Designing a small binder for a Cellulomonas carboxypeptidase regulatory-like domain

A phenylalanine is the landmark of this site on a carboxypeptidase regulatory-like domain-containing protein from Cellulomonas. It lies among leucines on a helical surface, with charged residues, a proline-rich loop and strands nearby. Nothing here is assayed: every structure and every effect on binding is a model's prediction.

The target sequence is: MNEWPDVLDERILAGLRAGFDETDPPPPVLDQLVVLALGASQLDAEVARLVEDATVAPGARASSRVRTLRFEAEALTVLLSVAEGPSGARRVDGWLLPGRAAEVELQLPEGALVVGADASGRFVLEEVPAGAVRLVVRTPDGVVVTSAVEL

The starting binder, 87 residues long, is: MTREERRRILEELEELFKDLEASVGDERKYRRSRRAIIDFLVKNKEKLKEKDIPRGAGGRMVKFLEKDDVEAFKLYALVMIEALQSN

That phenylalanine is the target's F20. The binder's second and third helices cover it and the neighboring L13 and L16, while its fourth helix lies across the target's L33, V34 and L38 and reaches the strands. Edits always refer to the binder. Each design is made from, and compared with, the best one so far, called the reference.

If K45Q, R60Q and E82D are made, binding is likely to be better. Q45, in the second helix, keeps lysine's contacts with the target's L16 and F20, and adds G19 and a hydrogen bond to the L16 backbone. Q60 still rests on the target's P26. The shorter D82 keeps the salt bridge to the target's R134 but lets go of S147 and A148. The credit cannot be divided here, and all three edits enter the reference.

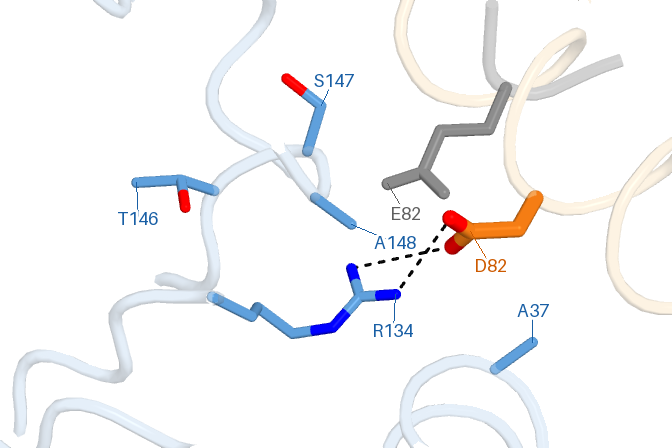
E82D beside the target's R134, S147 and A148, with the old side chain gray, the new one orange and target residues blue. Only one of the repeated predictions is pictured each time, with dashes for its possible hydrogen bonds; only those that persist from model to model count as bonds in the text.

When R55I is modeled, the complex is essentially unaffected. Arginine and isoleucine at this loop position both lean on the target's P27, which suggests that a stretch of hydrocarbon is enough for the contact. The reference keeps R55.

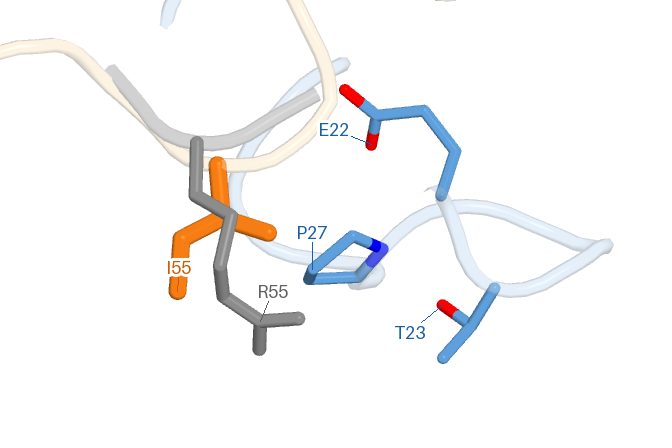
R55I near the target's T23 and P27.

I'd call R55M, G58F and L78R together a heavy loser for predicted binding. F58, in the third helix, gains contact with the target's F20, but the binder's Q45 loses that ring and its hydrogen bond to L16. M55 only grazes the target's P27, and R78 abandons its L38. The new ring may crowd an occupied site, and arginine may be a poor partner for leucine.

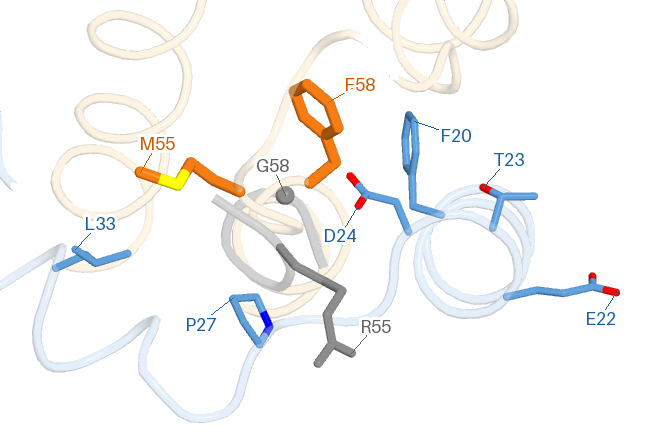
R55M and G58F with the target's F20, D24 and P27.

If R35Y, G59K and D82I are introduced, binding is expected to weaken sharply. No reliable bound arrangement emerges, so only the old contacts can guide us. Tyrosine and isoleucine cannot form the salt bridges that R35 and D82 make with the target's D9 and R134. Lysine also brings bulk and positive charge near the target's R17, where glycine needs little room.

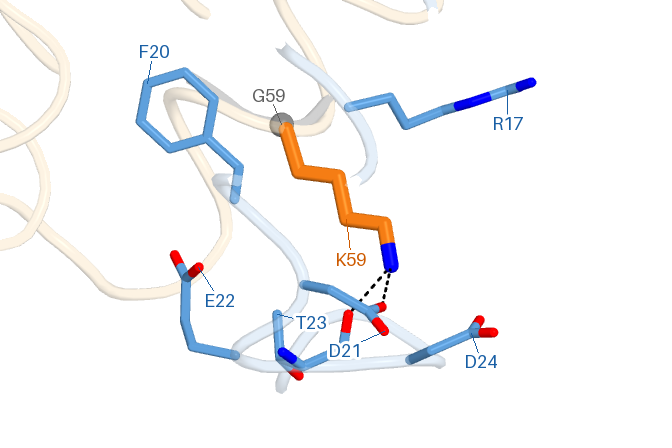
G59K near the target's R17, F20 and E22.

If E66L is made, binding is likely to be comparable. This third-helix position loses its salt bridge to the target's R17 but stays against L13. Either the bridge is worth little or leucine's nonpolar contact compensates. The reference keeps E66.

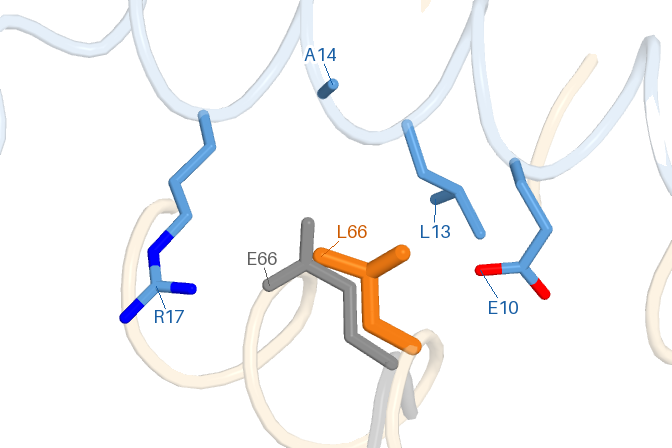
E66L beside the target's L13 and R17.

When D82E is modeled, the complex is destabilized. Glutamate holds the salt bridge to the target's R134 and even adds contact with A37 and a hydrogen bond to the A148 backbone. Elsewhere, the binder's Q45 loses its hydrogen bond to the target's L16. Perhaps the longer acid shifts the binder. This lone reversal supports keeping aspartate, and shows that extra local contacts need not help.

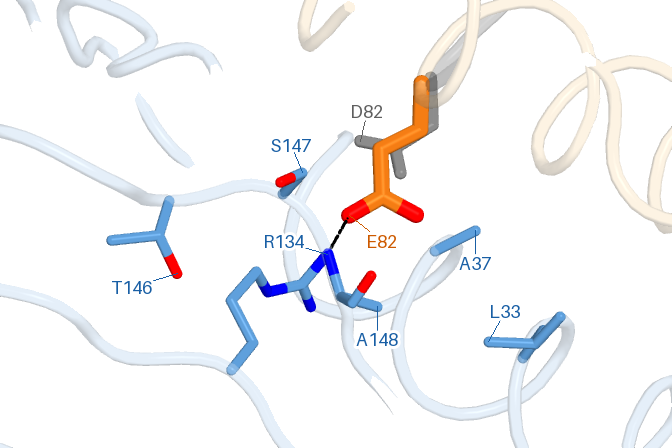
D82E with the target's A37, R134 and A148.

I'd call Q45E, G56S and E66K a predicted loser for binding. S56 fits more closely against the target's P26, P27 and L30, but E45 lacks the amide that donates a hydrogen bond to the L16 backbone. K66 replaces the salt bridge to the target's R17 with a positive charge. Since leucine is tolerated at 66, losing that bridge is probably not the whole explanation.

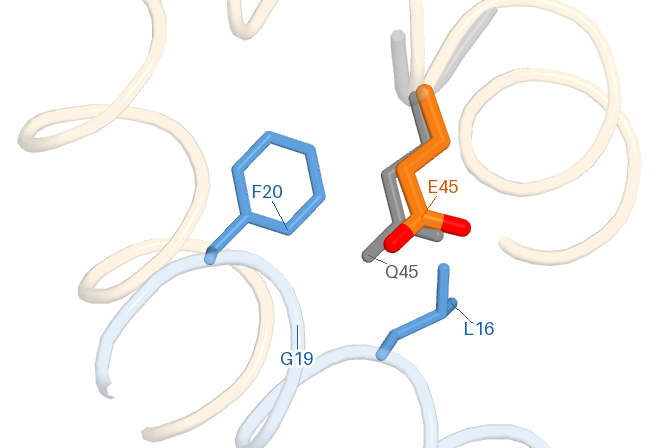
Q45E by the target's L16, G19 and F20, with the old binder laid onto the new pose.

If S86G is introduced, binding is predicted to improve. Serine, at the end of the fourth helix, rests against the target's S147. Glycine instead uses its backbone to hydrogen-bond with S147 and with the backbone of the target's L50. Removing the side chain plausibly lets the main chain approach the strand. G86 joins the reference.

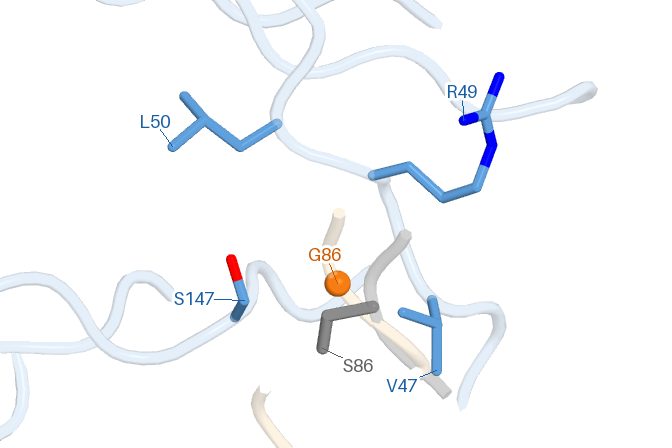
S86G beside the target's R49, L50 and S147.

If L41G, G58A and K63E are made, binding is likely to be about the same. E63 turns a like-charge encounter with the target's R17 into a salt bridge, and A58 reaches the target's F20, but G41 gives up most of the contact with its L16. Gains and losses may cancel, or each may be small. None is kept.

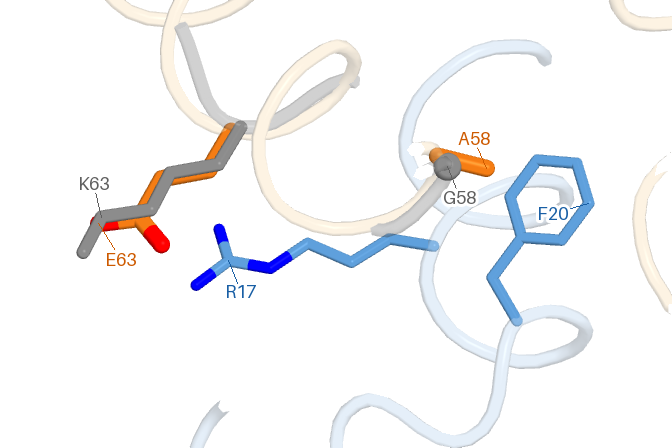
K63E and G58A with the target's R17 and F20.

When I38L, L41E and L78A are modeled, the complex is strongly destabilized, and the binder has no dependable placement. In the reference, I38 nestles against the target's D9, I12 and L13, and L41 against its L16. Changing the branching at 38 and putting an acid beside L16 could spoil this largely nonpolar patch, while alanine shortens the reach toward the target's L38.

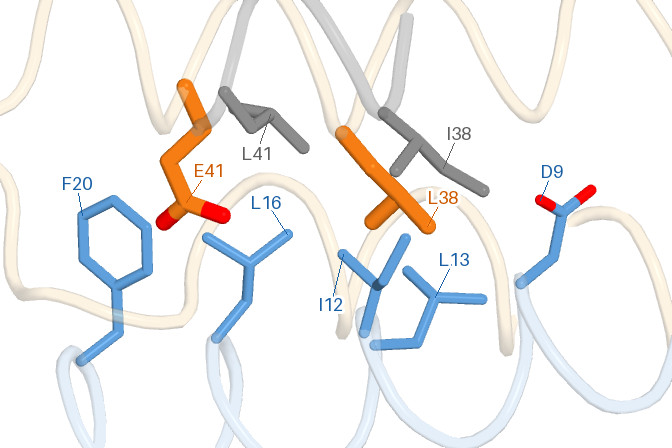
I38L and L41E near the target's I12, L13 and L16, with the variant laid onto the earlier design's pose.

I'd call Q60R, K63E and L75I a loser for predicted binding. R60 still meets the target's P26, I75 still meets its V34 and L38, and E63 again pairs with its R17. Those contacts do not explain the decline. Changes elsewhere may contribute: the binder's L41 leaves the target's L16, and Y76 loses its hydrogen bond to the target's D31.

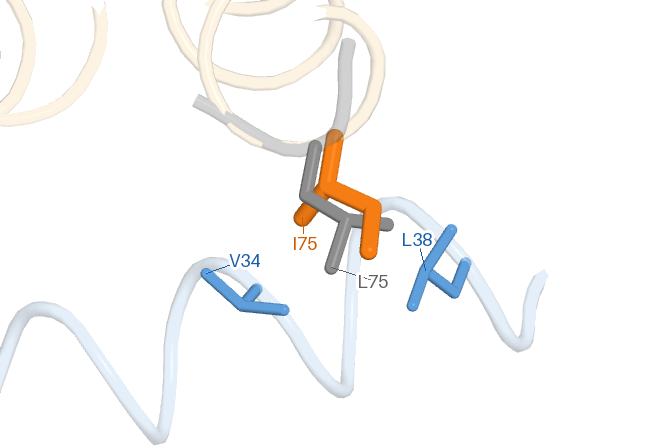
L75I against the target's V34 and L38.

If E27V, L78M and G86W are introduced, binding is expected to weaken greatly. Position 27 has no lasting contact with the target either way, and M78 actually sits closer against the target's L38. W86 touches the target's S147 but loses glycine's backbone hydrogen bonds. Bulk at 86 is the natural suspect, given that glycine also beats serine, though it is not isolated here.

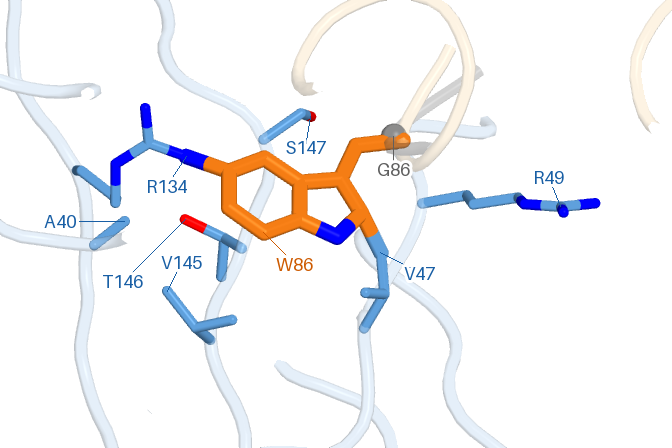
G86W among the target's V47, R49 and S147.

If Q45L, R55Y and Q60D are made, binding is likely to be poorer. Y55 spreads along the target's loop and hydrogen-bonds to the backbone at E22 and D24. Meanwhile L45 trades the target's L16 for G19, and D60 leaves its P26. The new loop contacts apparently do not make up for these losses.

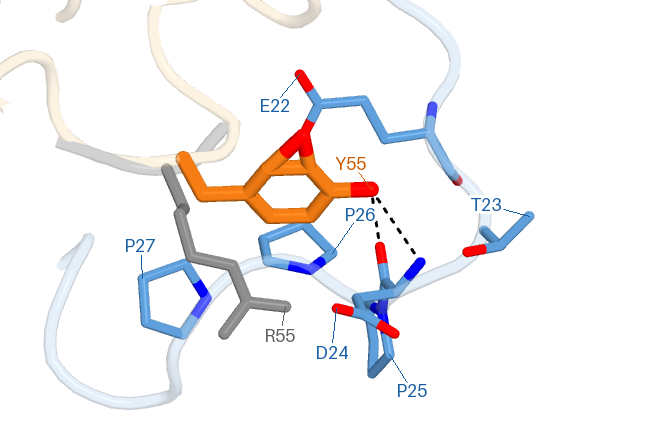
R55Y along the target's loop from E22 to P27.

When N87Q is modeled, the complex is about as stable as before. Both amides, at the binder's C-terminus, only brush the target's R49 and L50, so the extra length has little to act on. The reference is unchanged.

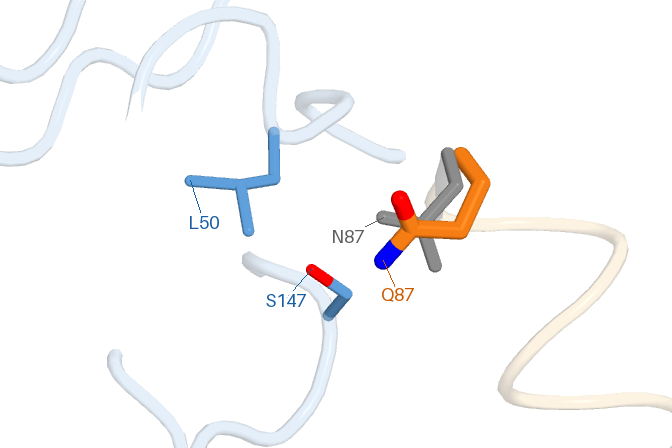
N87Q near the target's L50 and S147.

I'd call R31E, Q60F and L78K a severe loser for predicted binding, with no trustworthy pose to inspect. E31 puts an acid near the target's D6, F60 puts a large ring where glutamine meets its P26, and K78 puts a charge near its nonpolar A37 and L38. Any of these could be responsible.

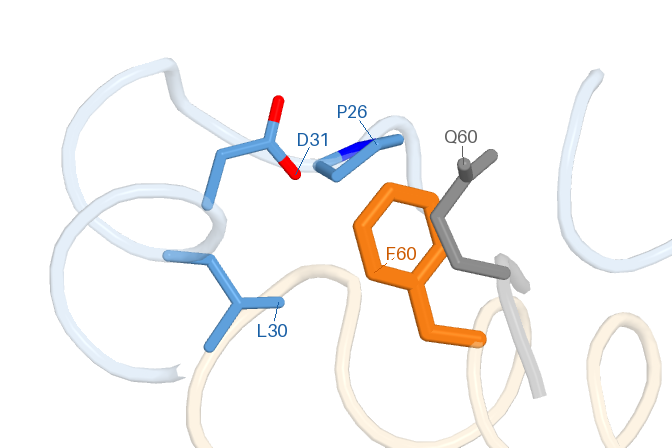
Q60F near the target's P26 and L30.

If R35Q, K63L and Q85G are introduced, binding is predicted to stay about the same. Q35 loses the salt bridge to the target's D9, L63 keeps contact with its R17 without the like charge, and position 85 remains marginal. Elsewhere, the binder's L78 settles on the target's L38, while G86 loses its bond to the target's L50. Neither lost interaction seems indispensable in this combination, which is not kept.

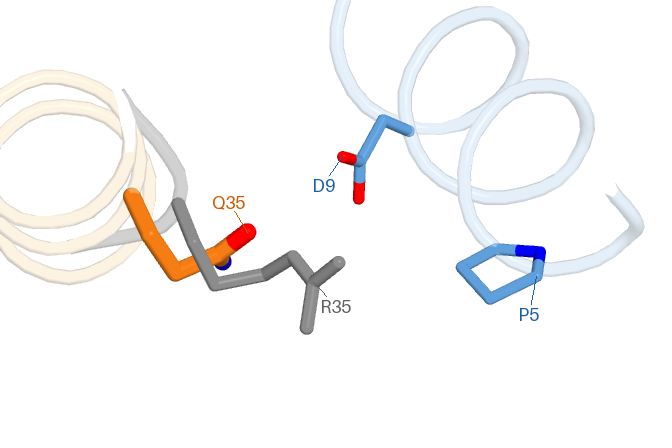
R35Q near the target's P5 and D9.

If K49F, E66M and V79E are made, binding is likely to be far poorer, and the binder cannot be placed with confidence. Phenylalanine cannot reproduce K49's salt bridge to the target's E22 or its hydrogen bond to the G19 backbone. E79 brings a charge to where valine meets the target's L33 and V34. Both seem likelier causes than M66, since leucine is tolerated there.

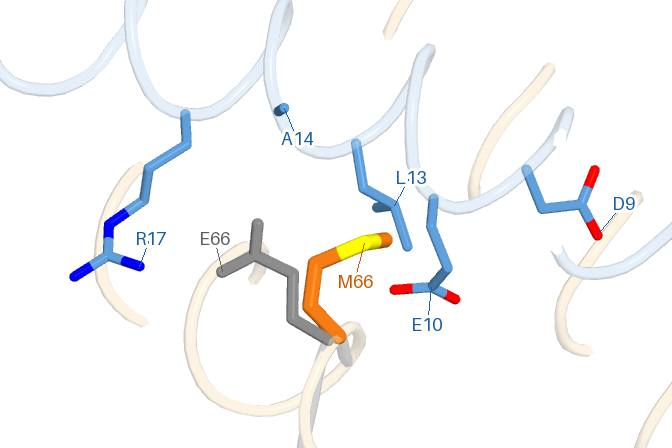
E66M beside the target's L13 and R17, with the variant laid onto the earlier design's pose.

When F17G, F40W and N87Q are modeled, the complex is stabilized. Binder positions 17 and 40 make no consistent contact with the target before or after, and N87Q is neutral alone, so direct contacts do not explain the gain. The binder may settle differently: its R55 and G56 now engage the target's D24, and L78 meets the target's A37, although L41 and K49 lose contacts. All three edits are kept.

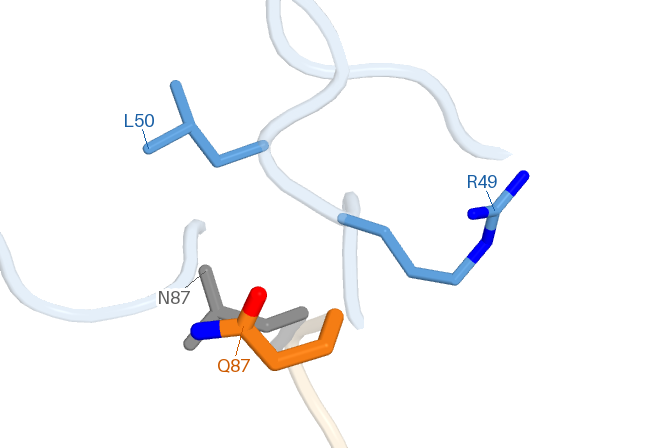
N87Q beside the target's R49 and L50.

This design is the best overall, with a confidently modeled interface and predicted binding far better than at the start. It carries F17G, F40W, K45Q, R60Q, E82D, S86G and N87Q.

Its sequence is: MTREERRRILEELEELGKDLEASVGDERKYRRSRRAIIDWLVKNQEKLKEKDIPRGAGGQMVKFLEKDDVEAFKLYALVMIDALQGQ

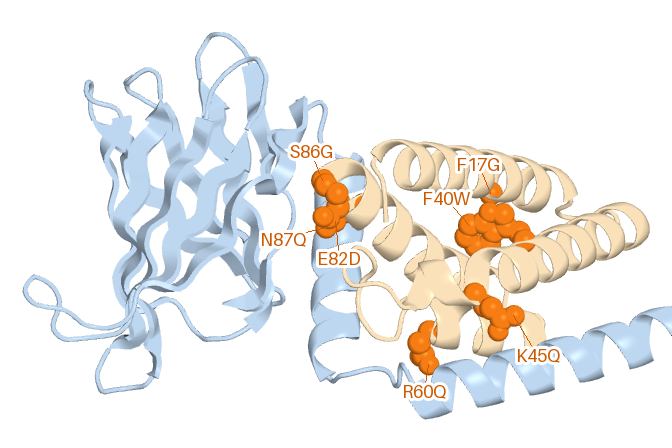
The final complex, with the target pale blue, the binder pale orange and side chains that differ from the start as orange spheres.

The predictions favor a binder that covers two nonpolar patches. Its I38, V42, L48 and V62, helped by Q45 and K49, cover the target's I12, L13, L16 and F20. Its L75, Y76, L78 and V79 cover the target's L30, L33, V34, A37 and L38. Nonpolar side chains suit these core positions, although several are never varied and the rest change only alongside other edits.

The clearest preferences are a short acid at binder position 82, facing the target's R134, and glycine at 86, whose backbone meets the target's strand. Glutamine at 45 and 60 is favored on weaker evidence. Around the rim, the binder's R34, R35, R55 and E66 pair with the target's E10, D9, D24 and R17, but 55 and 66 also accept aliphatic residues. The predictions caution against new charges in the nonpolar patches, large rings at 58, 60 or 86, and replacing L78, with the caveat that each of those changes is seen only in combination.